Side-chain substitutions in a nanobody designed against a Roadblock/LAMTOR2 protein

The target was a Roadblock/LAMTOR2 domain-containing protein from Methanocella: MLKRILSDLVKVEGVSAAAIVGRDGFIIEHVSNIQMDVDALGAMASTSVGTSEAMGIELSKGNFEQVLVELEKGPIMLSLVTGNEILAIVAEPGSNLGRIRYEVKKNKDRIAAAL

The starting nanobody, numbered sequentially along its chain, was: AVQLQASGGGFVQPGGSLRLSCAASGFTRPPQGMGWFRQAPGKEREFVSYIIRTIGITYYADSVKGRFTISRDNSKNTVYLQMNSLRAEDTATYYCAKLKYLTAYVTASDVDYWGQGTQVTVSS

The two are predicted to dock like this:
Amino acid sequence: MLKRILSDLVKVEGVSAAAIVGRDGFIIEHVSNIQMDVDALGAMASTSVGTSEAMGIELSKGNFEQVLVELEKGPIMLSLVTGNEILAIVAEPGSNLGRIRYEVKKNKDRIAAAL
Amino acid sequence: AVQLQASGGGFVQPGGSLRLSCAASGFTRPPQGMGWFRQAPGKEREFVSYIIRTIGITYYADSVKGRFTISRDNSKNTVYLQMNSLRAEDTATYYCAKLKYLTAYVTASDVDYWGQGTQVTVSS
Repeated sequence: MLKRILSDLVKVEGVSAAAIVGRDGFIIEHVSNIQMDVDALGAMASTSVGTSEAMGIELSKGNFEQVLVELEKGPIMLSLVTGNEILAIVAEPGSNLGRIRYEVKKNKDRIAAAL
Repeated sequence: AVQLQASGGGFVQPGGSLRLSCAASGFTRPPQGMGWFRQAPGKEREFVSYIIRTIGITYYADSVKGRFTISRDNSKNTVYLQMNSLRAEDTATYYCAKLKYLTAYVTASDVDYWGQGTQVTVSS
């Protein structure tokens, strides 16, 4: 069930990989159309979310929801699905971020129910 | 049972060196974030250093940067803290710790398992 939802997300134009990552840095499930170090993605995604969460606390901006990392070879989007699980989307340069945000929002409850 | 077994503390003169070890056992999976906190008498526990096991990224408190080096031996589920150029203000009980969640902004509230601690005393 979870793997099917991630498969649907990687079918979105420009999306190369989708993963569910625990806040402890472990990969729960992933689907990828590219070769990548999935364990490194898990560790770095969880650290980025934890650090971004600390930023919200320190600057009195409230709870973490999402962080977008814009990189030369495409963006990485990290969204909380639950309090403990992160959806990581790896995308290509020039991908439609609005479409990707919509698909993530649309599928959050399906992912949470499958956990 | 989950255990974090710290060792390697002792007495040393200022400018000296010590190496601490912490072995993890009883976890379902080897912990990702492990490191060290310390507590001097009358003070709260403060962060010293931690390492992310799988990717080897390290973090240090400003007070120990350049003097302390954290490392890991994944085959033994062990982290090490090499402490060089020790100062009197480094005197404390050093606690091995496992982080609940990974973060670059580490405080004691991020720890879900503590070791029993090992004493480091730096004195003339």

Every structure and binding outcome described here came from prediction, not measurement.

Against the target, the Tyr101Lys, Ala104Thr and Ala108Val variant was predicted to perform better than the starting nanobody. In the binder's CDR3 loop, Lys101 still lay against target Arg23, despite their like charges, and exchanged the tyrosine's hydrogen bond with target Asn84 for a salt bridge to Glu53. Thr104 kept a backbone hydrogen bond to target Thr51 and added one through its hydroxyl, while position 108 made no lasting contact in either form. Either new polar interaction may have helped, but neither was tested alone. All three substitutions passed into the running best.

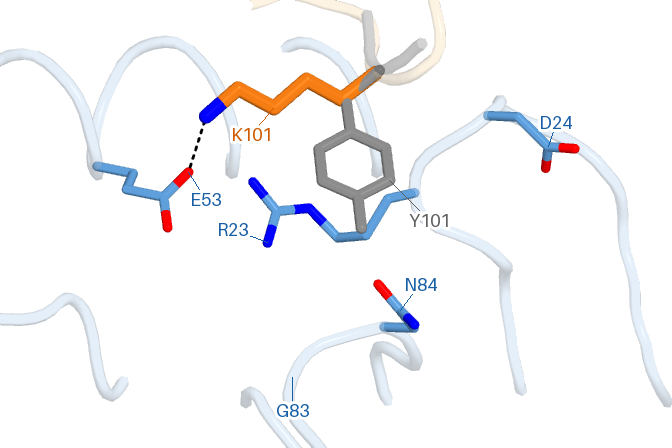
Tyr101Lys beside target Arg23, Glu53 and Asn84, with the old side chain gray, the new one orange and target residues blue. In every panel, a dashed line is a polar contact in that particular model; the discussion ignores those that don't recur across predictions.

The predicted grip of the Leu102Ile variant loosened sharply. In CDR3, Leu102 had made a backbone-to-backbone hydrogen bond with target Arg23 and nestled among Asp24, Ala43, Ser46 and Thr47, where a target loop meets a helix. With isoleucine, no reliable bound arrangement emerged. The two residues are nonpolar isomers, so branching next to the backbone probably spoiled a close fit.

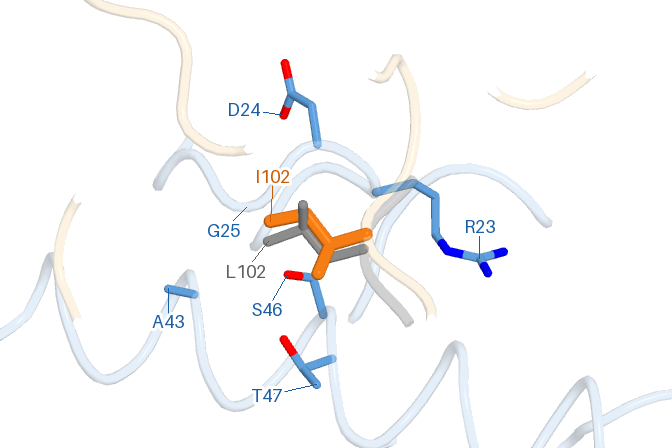
Leu102Ile among target Arg23, Asp24, Ala43, Ser46 and Thr47.

Computed binding with Arg29Phe, Ile55Asp and Tyr59His worsened greatly. Arg29 in CDR1 had formed a salt bridge with target Asp24 and rested on Phe26. In CDR2, Ile55 had covered target Ala40 and Ala43, while Tyr59 only grazed target Thr47. The variant could not be placed with confidence. Losing the charge pair and bringing a carboxylate to a nonpolar patch were both plausible causes.

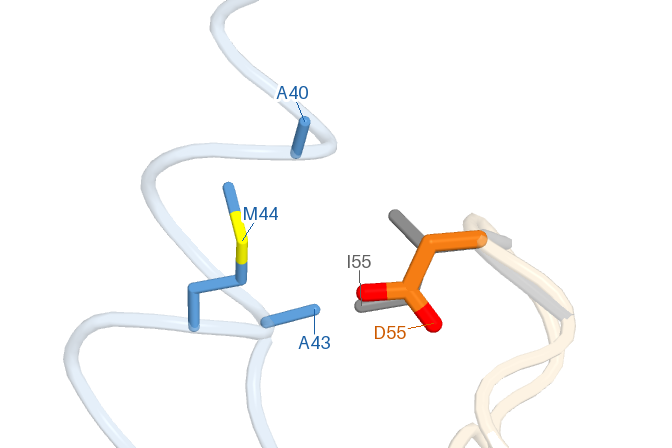
Ile55Asp near target Ala40, Ala43 and Met44, with the variant laid onto the earlier design's pose.

The Leu102Tyr variant was predicted to perform far worse than the running best. It yielded no dependable model of the complex. The hollow that leucine had occupied between target Asp24 and the helix presumably could not accept a long, rigid aromatic group.

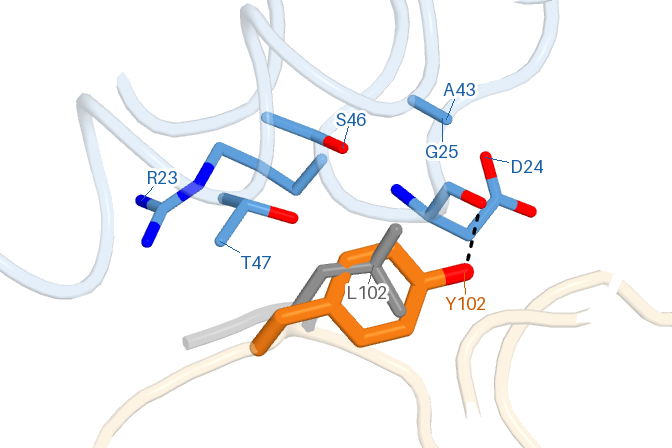
Leu102Tyr among target Asp24, Ala43, Ser46 and Thr47.

The modelled grip of the Arg53Met variant tightened, and it became the running best. Neither side chain at this CDR2 position engaged the target steadily. Elsewhere, binder Ile52 came to rest on target Ala43, and binder Gln32 left target Phe26. The benefit may have been indirect, and the contacts did not establish its cause.

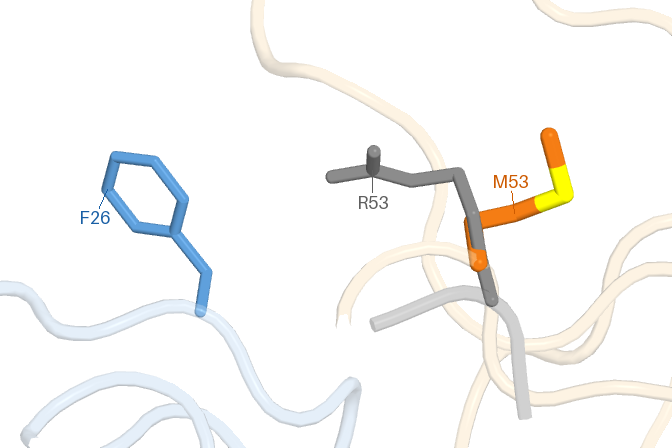
Arg53Met shown with target Phe26.

Predicted binding with Gln32Met improved, and this CDR1 substitution was also carried forward. Methionine lay against target Asp24 and Gly25, just as glutamine had. Since the partners were unchanged, the gain may have come from covering the same surface with a flexible chain that sheds water more readily than an amide.

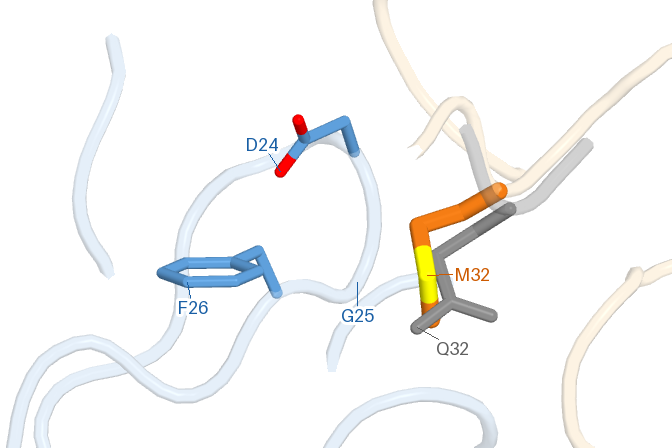
Gln32Met beside target Asp24, Gly25 and Phe26.

Against the target, the Arg29Met variant performed far worse than the running best in the prediction. No trustworthy complex was obtained. Methionine retains much of arginine's nonpolar length and might have covered target Phe26, but it cannot form a salt bridge with Asp24, which suggested that the charged group mattered.

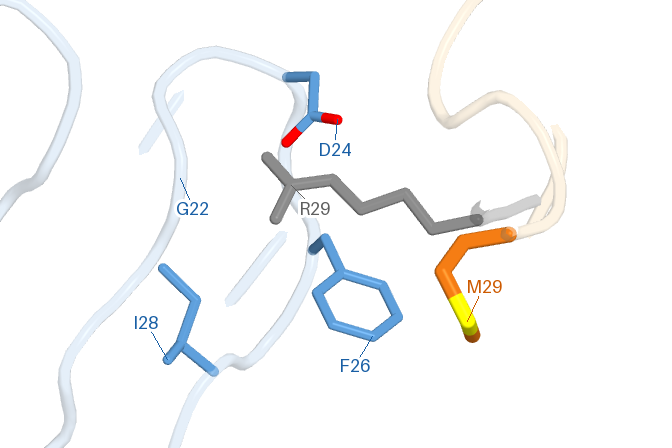
Arg29Met near target Asp24 and Phe26, with the variant overlaid on the earlier design's pose.

The computed grip of the Met32Trp variant loosened. Tryptophan kept the contacts with target Asp24 and Gly25 and reached Phe26 as well, but binder Thr54 lost touch with target Asp39. The bulky ring may have won its extra contact at the expense of the fit of CDR2.

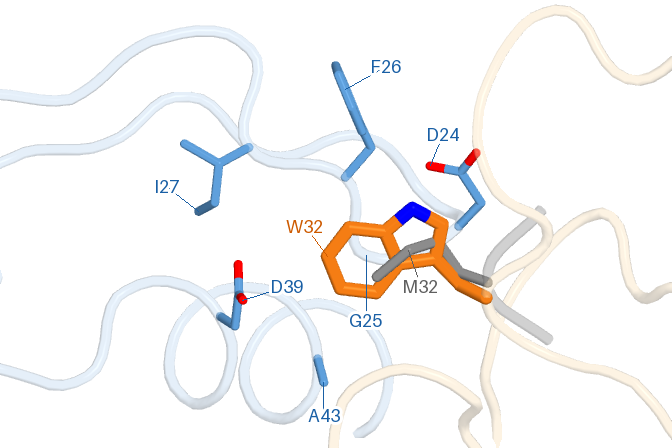
Met32Trp with target Asp24, Gly25, Phe26 and Asp39.

Binding with Ile55Pro was predicted to worsen severely. In the running best, Ile55 spread across Asp39, Ala40, Ala43 and Met44 of the target helix, whereas the proline variant found no convincing placement. Proline has less reach and constrains the backbone, so it may have both uncovered this patch and distorted CDR2.

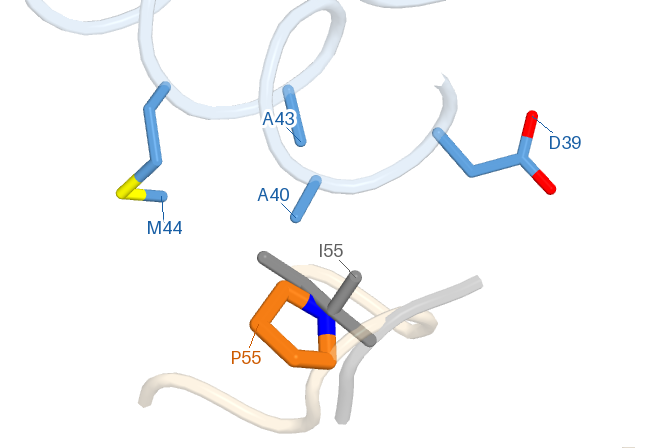
Ile55Pro facing target Asp39, Ala40, Ala43 and Met44.

The Met32Arg, Lys101Gly and Thr104Leu variant was computed to perform far worse than the running best. Arg32 touched target Asp24 but not Gly25. Gly101 lost the salt bridge to target Glu53 and merely brushed Arg23 and Asp24. Leu104 lay against target Thr47 and Thr51, keeping the backbone hydrogen bond but lacking threonine's hydroxyl. Binder Pro30 and Thr54 also parted from target Phe26 and Asp39, respectively. The lost polar interactions offered a likely explanation, although no single substitution could be blamed.

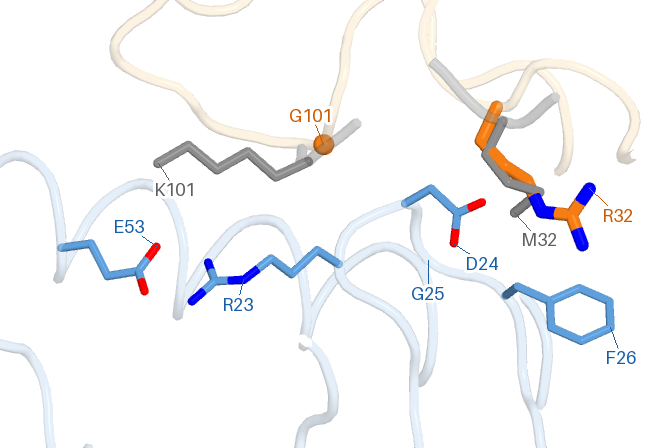
Met32Arg and Lys101Gly with target Arg23, Asp24, Gly25 and Glu53.

The predicted grip of the Lys101Trp variant weakened. Tryptophan still leaned on target Arg23 but could not pair with Glu53. Next door, binder Leu102 lost its backbone hydrogen bond to target Arg23 and its contact with Asp24, bonding instead to Ser46, and binder Pro30 left target Phe26. Relief from the neighboring like charges apparently did not repay the lost salt bridge and the disturbance to the loop.

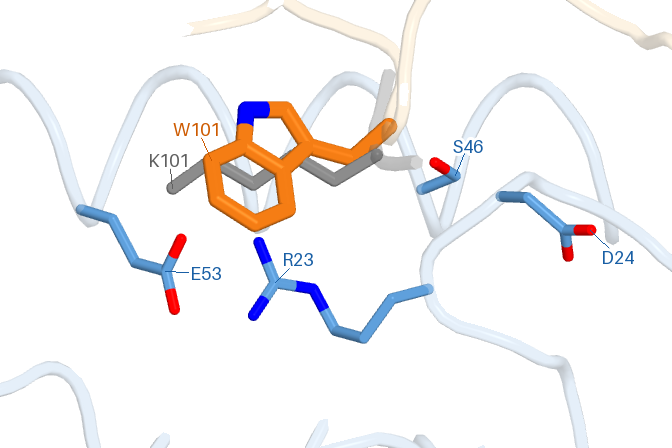
Lys101Trp with target Arg23, Asp24, Ser46 and Glu53.

Modelled binding with Arg29Tyr worsened greatly, leaving no reliable bound structure. An aromatic ring could in principle suit target Phe26, but tyrosine has no positive charge to offer Asp24. Together with the methionine result, this pointed to a need for the salt bridge.

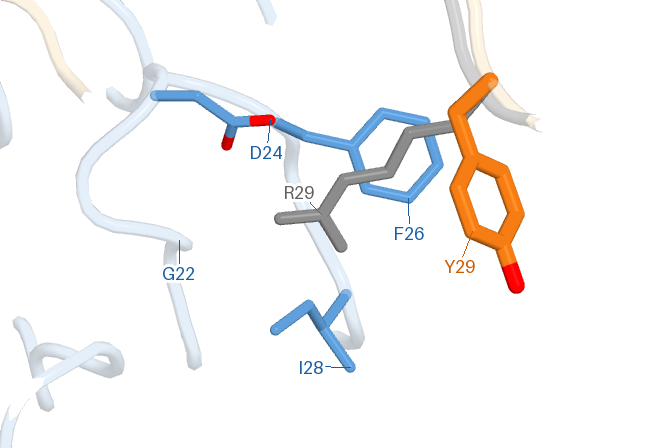
Arg29Tyr near target Asp24 and Phe26, with the variant laid onto the earlier design's pose.

The Lys98Arg, Leu99Thr and Lys101Arg variant was predicted to fare far worse than the running best. CDR3 positions 98 and 99 lost their glancing contacts with target Asp24, while Arg101 stayed against target Arg23 and preserved the salt bridge to Glu53. Binder Met32 shifted from target Asp24 to Ala43, binder Ile52 shifted from target Ala43 to Thr47, and binder Pro30 left target Phe26. The combination seemed to have reseated the loops, and keeping the charge at position 101 was not enough to compensate.

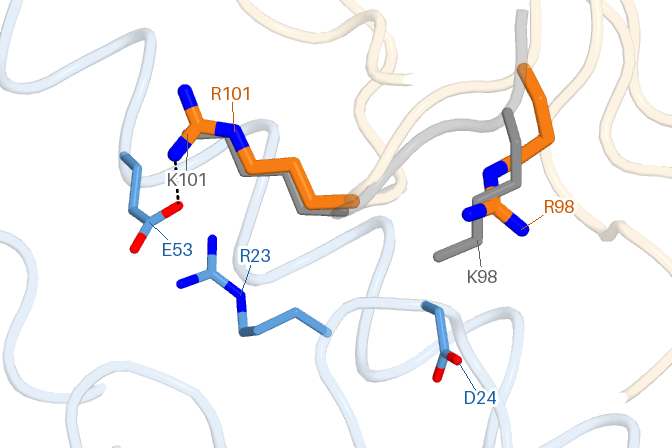
Lys101Arg and Lys98Arg with target Arg23, Asp24 and Glu53.

The computed grip of the Met32Arg variant neither tightened nor loosened appreciably, and methionine was retained. Arginine covered target Asp24 and Gly25 and extended to Phe26, while binder Leu102 gained contact with target Gly25. A long, flexible chain thus seemed acceptable here even when charged. The earlier loss with Met32Arg, Lys101Gly and Thr104Leu therefore probably arose from the other substitutions or from the combination.

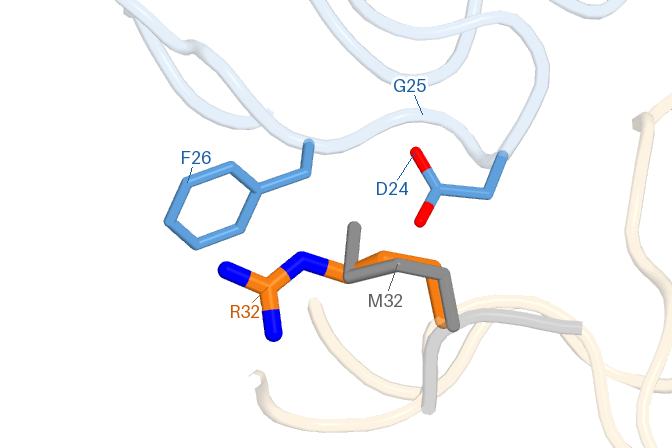
Met32Arg beside target Asp24, Gly25 and Phe26.

Predicted binding with Tyr105Arg held at about the same level, and tyrosine stayed. Both residues at this CDR3 position rested on target Ala54. Tyrosine also lay against target Glu58 and hydrogen-bonded to it, whereas arginine formed a salt bridge with it, in what appeared to be an even exchange.

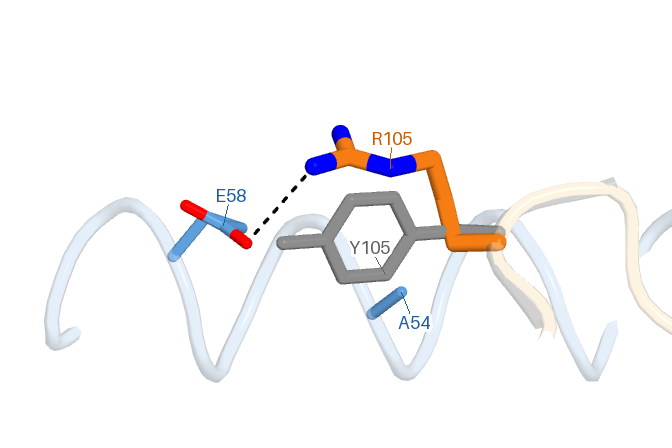
Tyr105Arg beside target Ala54 and Glu58.

Against the target, the Met32Asn, Tyr59Leu and Lys101Asp variant was predicted to perform far worse than the running best. Asn32 hydrogen-bonded to the backbone of target Asp24 and touched Phe26, Leu59 lost the faint contact with target Thr47, and Asp101 formed a salt bridge with target Arg23 in place of lysine's with Glu53. Binder Thr54 moved from target Asp39 to Phe26, which binder Pro30 vacated. The new pairings looked reasonable individually, but together the substitutions may have drawn the loops out of position.

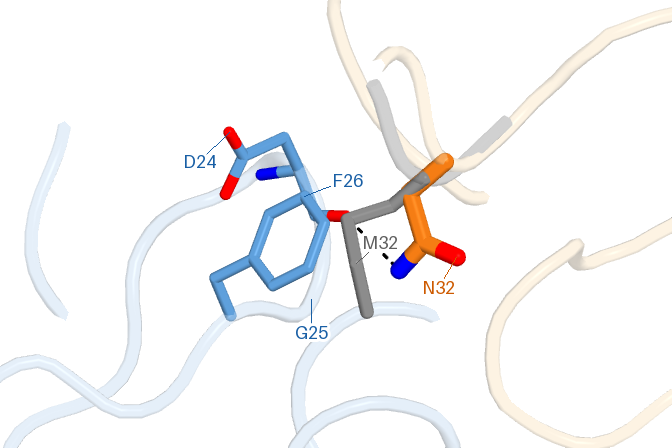
Met32Asn beside target Asp24, Gly25 and Phe26.

The modelled grip of the Leu102Asn variant loosened sharply. Asparagine kept the backbone hydrogen bond with target Arg23 and added hydrogen bonds to Ser46 and the backbone of Asp24. However, it no longer reached target Ala43, and binder Pro30 lost target Phe26. The added bonds apparently could not make up for burying an amide where leucine had supplied a nonpolar fit.

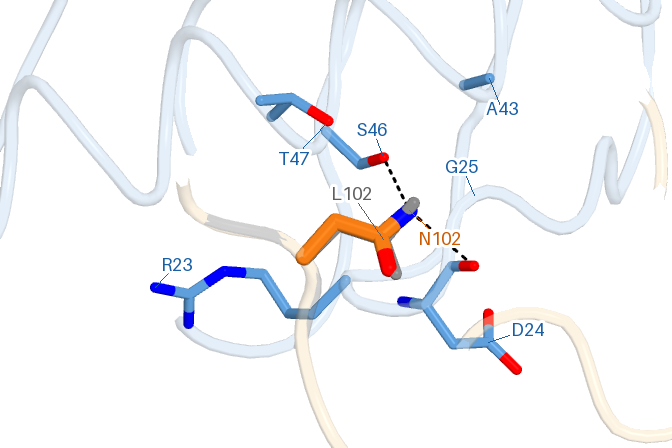
Leu102Asn among target Arg23, Asp24, Ala43, Ser46 and Thr47.

The best design overall carried Gln32Met, Arg53Met, Tyr101Lys, Ala104Thr and Ala108Val. It was predicted to bind far better than the starting nanobody, with moderate confidence in the modelled interface. Its sequence was: AVQLQASGGGFVQPGGSLRLSCAASGFTRPPMGMGWFRQAPGKEREFVSYIIMTIGITYYADSVKGRFTISRDNSKNTVYLQMNSLRAEDTATYYCAKLKKLTTYVTVSDVDYWGQGTQVTVSS

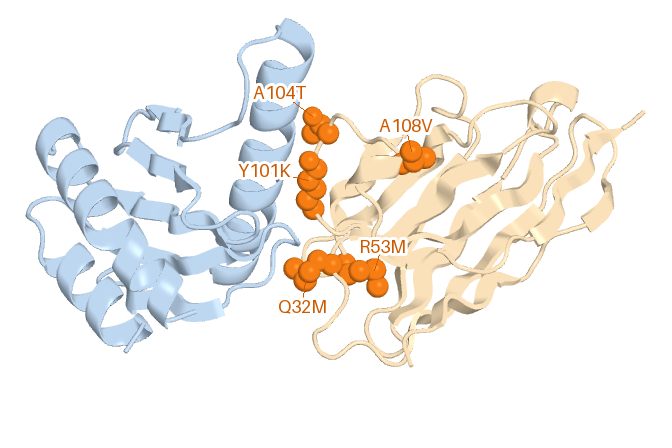
The whole final complex, with the target pale blue, the binder pale orange and the side chains that differ from the start as orange spheres.

The predictions favored a binder that engaged both the target loop from Arg23 to Phe26 and the helical surface from Asp39 to Glu58. Three binder positions were especially sensitive: Arg29, offering a positive charge to target Asp24; Leu102, fitting a nonpolar side chain between loop and helix; and Ile55, covering the patch around target Ala40, Ala43 and Met44. Around them, the predictions favored lysine at 101 facing target Glu53, a flexible methionine or arginine at 32, and methionine over arginine at 53. Thr104 supplied a hydroxyl for target Thr51, though its benefit was never isolated, and either tyrosine or arginine at 105 served target Glu58.

The predictions disfavored the uncharged replacements tried at binder position 29, proline at 55, tryptophan at 32 or 101, and a beta-branched, aromatic or polar residue at 102. Several variants with weaker predicted binding gained contacts locally while binder Pro30 slipped from target Phe26 or binder Thr54 from target Asp39, which suggested that preserving the fit of all three loops mattered more than adding any one interaction.